Client: My target is a bacterial acyl carrier protein, which carries growing acyl chains between enzymes.

Target sequence: MDSKLQKIFAETIGISIDKIADDLKYSSIPEWDSITHMTLIAVIEQEFDIMIDAEDVIDMNSFAKAKEIVAKYMD

Starting nanobody: EVQLVESGGGLVQPGGSLRLSCAASGFTFSSYWMSWVRQAPGKGLEWVSYIRTSDNRANYADSVKGRFTISRDNSKNTLYLQMNSLRAEDTASYYCARINLKAARVDVWGQGTLVTVSS

Modelled complex:
């Protein structure tokens, strides 16, 4: 789960996978902008076959938070 | 040729409503997640909403939630955006966009339709 999510982040945001760490945050890099955020949510929903609620879309502002949110929907 | 053509933009007063349409051609519309993206004059692109294919589940940017509604009619190959309670900050060019989930990118853009919200 974590390595699949890490690859999705790297491909969608367009940065090195080494930079996808728990402390990666929406406001910390310019590559994570409004369009890549939308795309990131959409790709996650498709790849994990889940439907992320609006509150969690807003709250997914870091890689650490993304892991927490996706894990919630996998059960 | 894959094509997205927006229409329905115009001048509208604050508090007003407008409905945008996007005509799609050259691809299997029902197979793609679709989105609306906007660009205010002199600003970067801001996603507005996207809609899935089969369940019509939609997500919205926080700035438009509760005011805008995305919808689609797969039989007409058409995407819609109903915009209510319009504000001056909604002034932007609105683009229809096709999401390529496999490539993790928006891969087809329309030419845009201008919405101006002004008294």

Where is the site?

Consultant: On a mostly helical face around the target's Ile35 to Glu47, plus an adjoining loop and neighbouring helices. Numbering is sequential along each chain, without an antibody scheme. Every structure and binding outcome here is computed; nothing is measured. Each step makes swaps in the incumbent, the best nanobody so far.

Client: What's the binding outcome of Ser35Phe, Asp55Trp and Arg105Ser together?

Consultant: No meaningful shift is predicted, so the incumbent stays. In CDR1, Phe35 keeps serine's contact with target Met38 and adds Thr39, but the binder's Tyr50 loses target Ile41 and Ala42. The other two positions hardly engage the target.

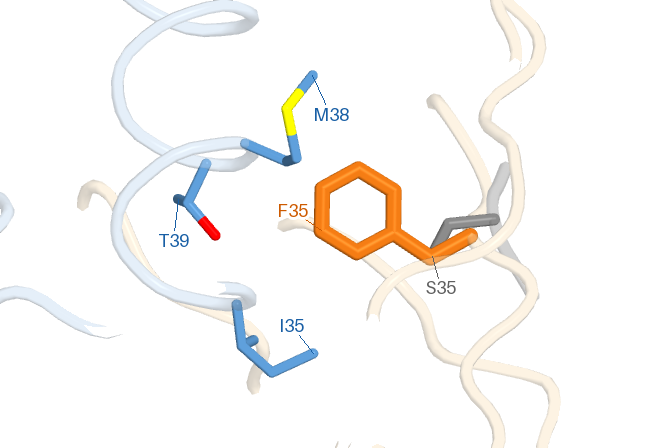
Ser35Phe beside target Ile35, Met38 and Thr39, with the old side chain gray, the new one orange and target residues blue. Here and below, any dashes link polar atoms that lie close in one sampled model; a bond that most other predictions lack is treated as absent in the text.

Client: Is Leu101Arg something I'd regret ordering?

Consultant: Probably; predicted binding gets worse. This CDR3 leucine rests against target Ala42, Val43 and Gln46, and arginine yields no reliable pose. A long, charged side chain presumably suits that largely nonpolar patch poorly.

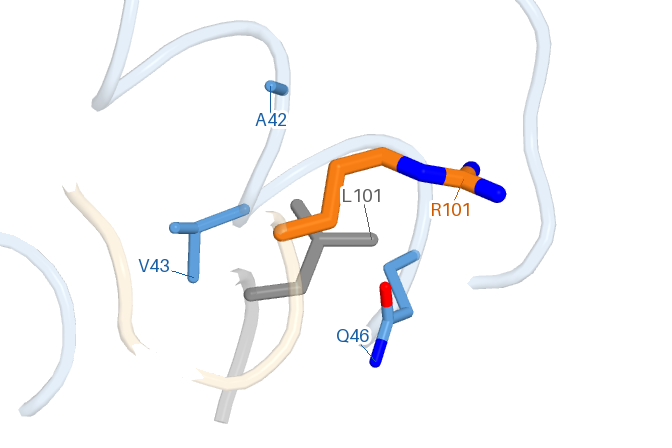
Leu101Arg near target Ala42, Val43 and Gln46.

Client: What happens to binding with Thr53Lys, Arg57Lys and Lys102Thr?

Consultant: It likely goes up, and all three join the incumbent. The contacts don't show why: binder position 53 stays clear of the target, 57 still lies against target Met51, and 102 still grazes target Glu11. The binder's Tyr50 even loses target Ala42. No single swap can take the credit.

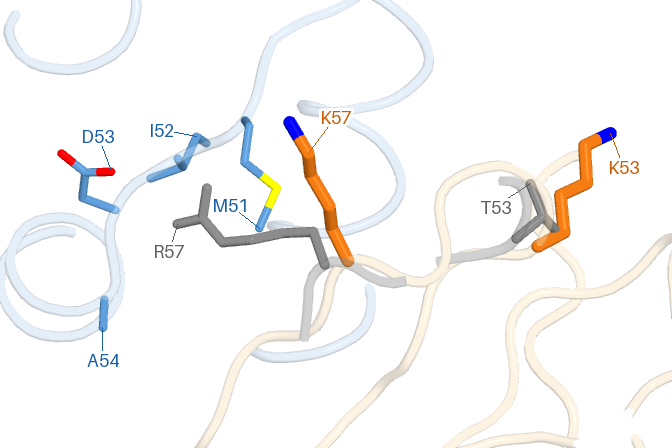
Arg57Lys and Thr53Lys with target Met51, Ile52, Asp53 and Ala54.

Client: After Tyr50Trp, does the binder attach better?

Consultant: No, it is predicted to attach far less well. This CDR2 tyrosine sits against target Met38, Ile41 and Glu45, hydrogen-bonding to the glutamate. Tryptophan gives no trustworthy pose, perhaps because it is bulkier and lacks the hydroxyl.

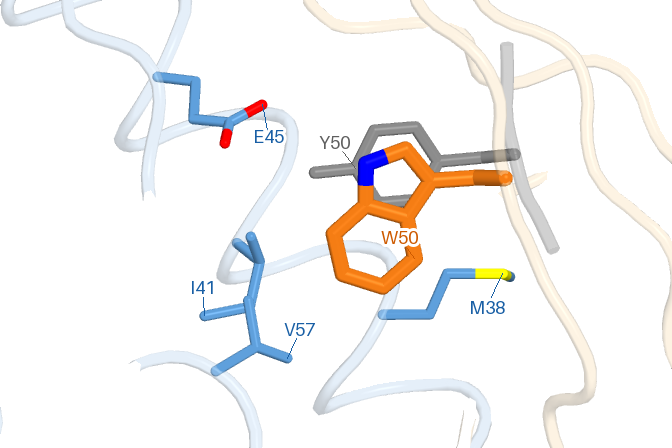
Tyr50Trp among target Met38, Ile41, Glu45 and Val57.

Client: Is the Tyr50Asp variant a stronger binder?

Consultant: No, it is modelled as much weaker, again without a dependable pose. Aspartate removes the ring that covers target Met38 and Ile41, and would bring a negative charge near Glu45. The position seems to need tyrosine's particular shape and hydrogen bond.

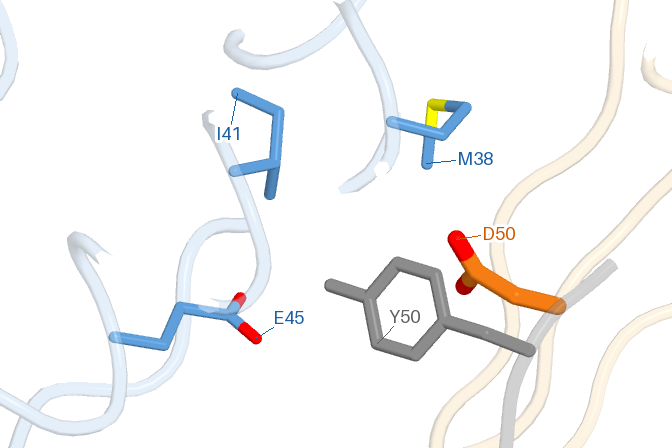
Tyr50Asp beside target Met38, Ile41 and Glu45.

Client: What's the outcome of Arg52Thr?

Consultant: A predicted reduction. This CDR2 arginine forms a salt bridge with target Glu45, hydrogen-bonds to the backbone of Ile50 and leans on Met51. Threonine, short and neutral, keeps none of these. The binder's Asn59 also loses its hydrogen bond to the target's Ile52 backbone.

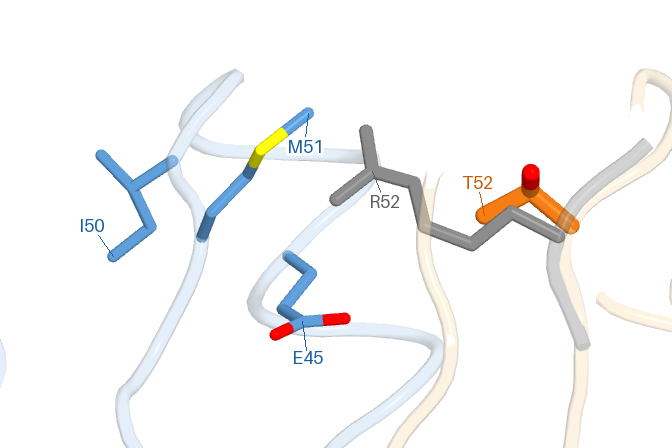
Arg52Thr with target Glu45, Ile50 and Met51.

Client: Would I regret ordering Arg52Lys?

Consultant: Probably; computed binding drops. Lysine preserves the salt bridge to target Glu45 but loses the Ile50 backbone bond and the Met51 contact. Charge alone appears insufficient: arginine's broad guanidinium group can serve several partners at once.

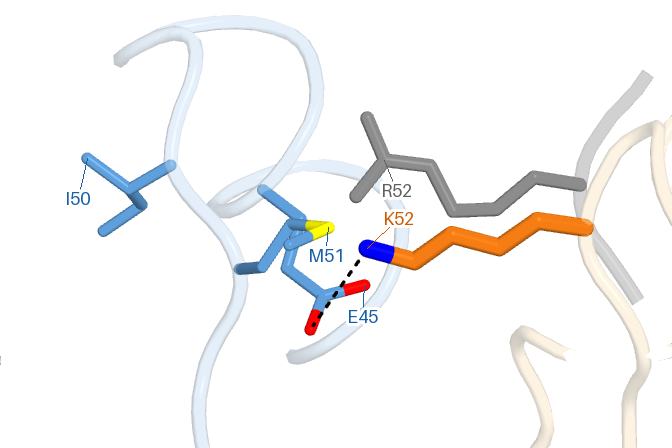
Arg52Lys with target Glu45, Ile50 and Met51.

Client: What happens to binding in the Ala104Tyr variant?

Consultant: It likely rises sharply, making this the incumbent. The CDR3 alanine touches just Glu11 and Thr12 on the target. Tyrosine also reaches Ile8, Val43 and Glu47, with a hydrogen bond to Glu47, apparently filling unused space between two helices. The binder's Leu101 gains a backbone hydrogen bond to target Gln46, and its Tyr50 recovers target Ala42.

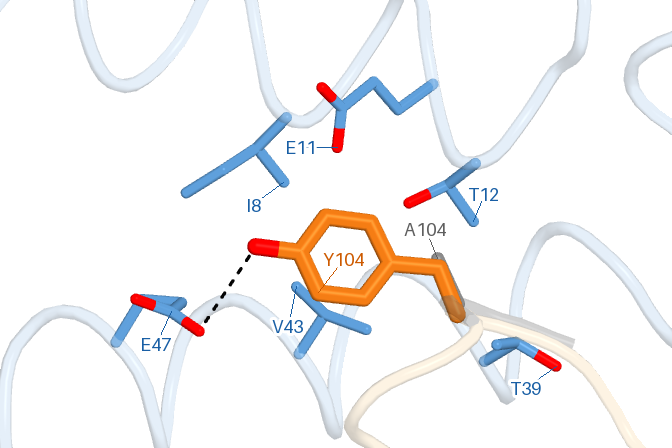
Ala104Tyr among target Ile8, Glu11, Thr12, Thr39, Val43 and Glu47.

Client: Could you say whether Asp55Gly makes it attach better?

Consultant: Yes, it is expected to attach better, and the swap is kept. Neither residue makes a lasting target contact, so the effect looks indirect. The binder's Lys57 gains a salt bridge to target Glu45 and a hydrogen bond to the Ile52 backbone. Glycine's flexibility may let CDR2 settle differently.

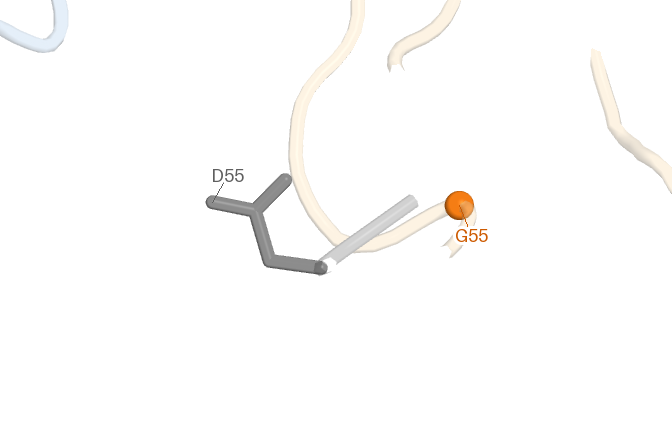
Asp55Gly, with the old binder laid onto the new pose and no target residue close enough to draw.

Client: Is a variant with Arg52His, Asn56Gly and Ala103Leu stronger?

Consultant: No, it is predicted to be far weaker. Histidine loses all of arginine's contacts with target Glu45, Ile50 and Met51. Gly56 gives up a faint brush with target Met51, and binder position 103 stays out of contact. Losing arginine is the likeliest cause, though the three swaps aren't separated.

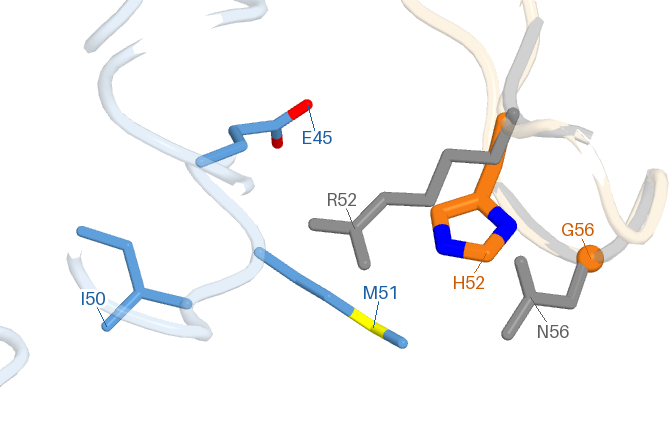
Arg52His and Asn56Gly near target Glu45, Ile50 and Met51.

Client: What's the binding outcome of Trp33Tyr?

Consultant: A large predicted reduction. The CDR1 tryptophan spans target Ala42, Glu45 and Gln46. Tyrosine keeps Ala42 and hydrogen-bonds to Glu45, but the binder's Lys57 and Asn59 lose their bonds to that glutamate. One new hydrogen bond seemingly cannot replace the broader ring.

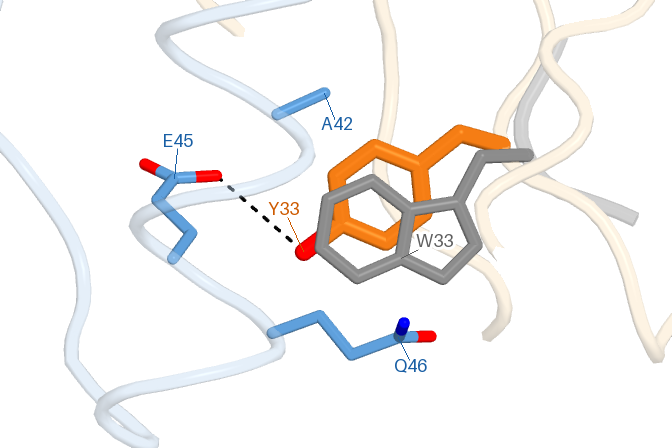
Trp33Tyr against target Ala42, Glu45 and Gln46.

Client: Would I regret combining Tyr50Ser, Lys57Asp and Ile99Leu?

Consultant: Probably; modelled binding gets much worse. Ser50 only grazes target Met38, abandoning Ile41, Ala42 and the Glu45 hydrogen bond. Asp57 loses the salt bridge to target Glu45, which it could repel, and the Ile52 backbone bond. In CDR3, Leu99 trades target Met38 for Thr39. The blame can't be divided among them.

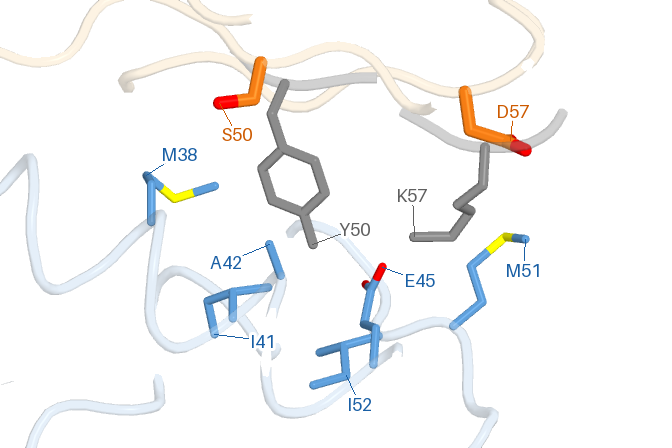
Tyr50Ser and Lys57Asp with target Met38, Ile41, Ala42, Glu45, Met51 and Ile52.

Client: What happens to binding with Leu101Gly?

Consultant: It likely falls steeply, and no reliable pose emerges. Leucine covers target Ala42, Val43 and Gln46, while its backbone bonds to Gln46. Glycine leaves no side chain there and may loosen the loop. Taken with the arginine result, this suggests a need for moderate, nonpolar bulk.

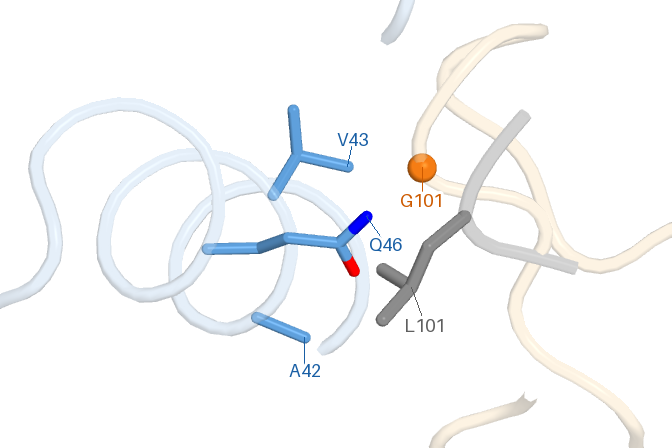
Leu101Gly near target Ala42, Val43 and Gln46.

Client: After Trp33Met, does the binder attach better?

Consultant: No, far less well in the prediction. Of tryptophan's three target partners, methionine retains only Ala42, and the binder's Lys57 again loses its salt bridge to target Glu45. A flexible hydrophobic chain seems a poor substitute for a wide, flat ring.

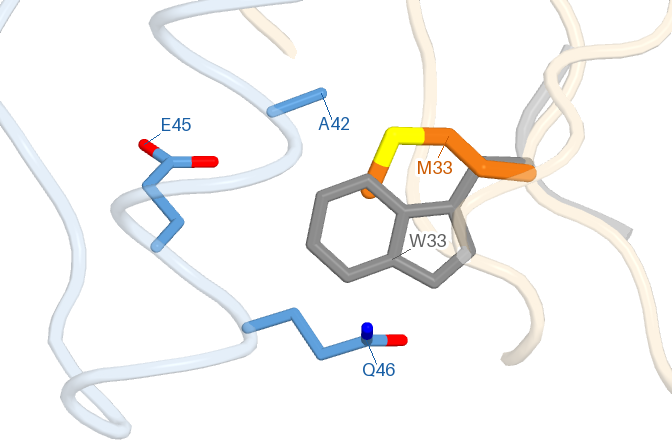
Trp33Met against target Ala42, Glu45 and Gln46.

Client: Is the Trp33Asn variant a stronger binder?

Consultant: No, it is computed to be much weaker. Small, polar asparagine scarcely reaches target Ala42 and loses Glu45 and Gln46. All three replacements cover less of this helix, which points to tryptophan's size and shape.

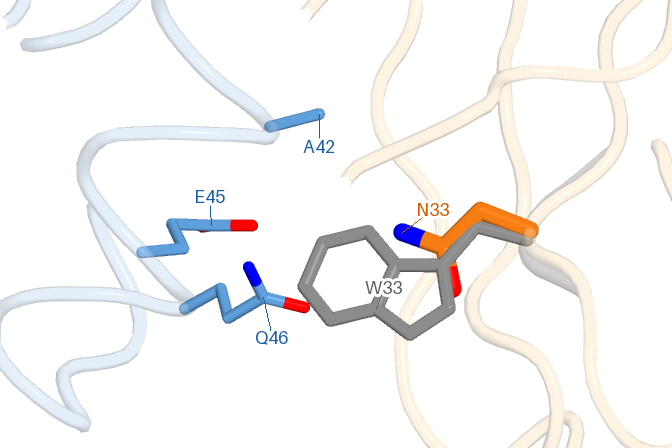
Trp33Asn against target Ala42, Glu45 and Gln46.

Client: What's the outcome of Tyr104Gly?

Consultant: A reduction in predicted binding. Glycine makes a backbone hydrogen bond to target Thr39 but forfeits the ring's contacts with Ile8, Glu11, Thr12, Val43 and Glu47. The backbone bond from binder Leu101 to target Gln46 goes too.

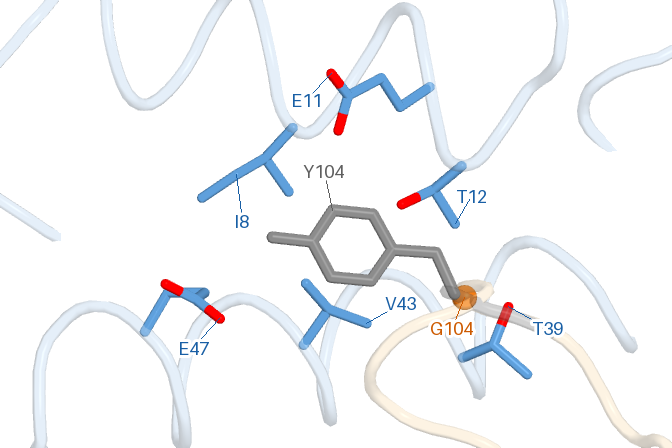
Tyr104Gly among target Ile8, Glu11, Thr12, Thr39, Val43 and Glu47.

Client: Is Tyr104Phe something I'd regret ordering?

Consultant: Not really; predicted binding is about unchanged, so the incumbent keeps tyrosine. Phenylalanine touches the same target residues and lacks only the hydrogen bond to Glu47. That suggests the ring supplies most of the benefit.

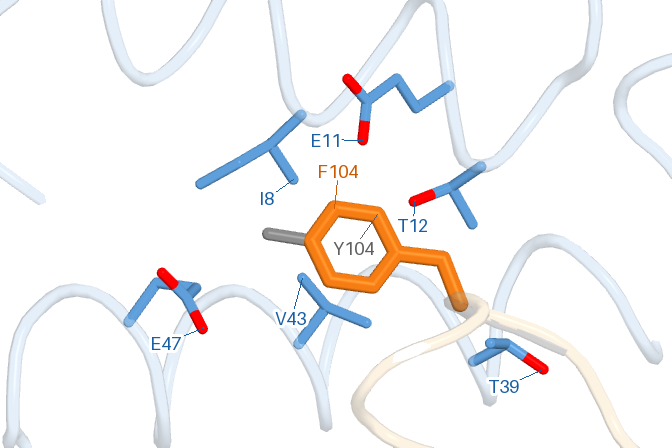
Tyr104Phe among target Ile8, Glu11, Thr12, Thr39, Val43 and Glu47.

Client: Which design comes out best?

Consultant: The one carrying Thr53Lys, Asp55Gly, Arg57Lys, Lys102Thr and Ala104Tyr. It is predicted to bind far better than the start, with a confidently modelled interface.

Final nanobody: EVQLVESGGGLVQPGGSLRLSCAASGFTFSSYWMSWVRQAPGKGLEWVSYIRKSGNKANYADSVKGRFTISRDNSKNTLYLQMNSLRAEDTASYYCARINLTAYRVDVWGQGTLVTVSS

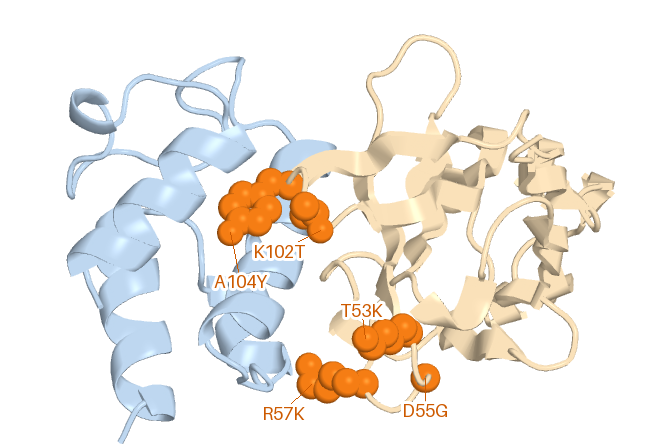
The final complex, with the target pale blue, the binder pale orange and side chains that differ from the start as orange spheres.

Client: So what does this target want from a binder?

Consultant: The predictions favor broad side chains along its central helix: the binder's Trp33 over target Ala42, Glu45 and Gln46, Tyr50 over Met38 and Ile41, and Leu101 against Val43. Binder position 104 wants an aromatic ring, tyrosine or phenylalanine, reaching between target Ile8 and Glu47.

They also favor hydrogen-bond donors and positive charge around target Glu45 and the adjoining loop, from the binder's Tyr50, Arg52, Lys57 and Asn59, with glycine at 55 apparently helping indirectly. Framework residues Val37, Leu45 and Trp109 cover target Ile35, and binder Trp47 meets target Met38, though no swap probes these.

The predictions argue against shrinking binder positions 33, 101 or 104, putting arginine at 101, bringing acids near target Glu45, and replacing Tyr50 or Arg52, even with similar residues.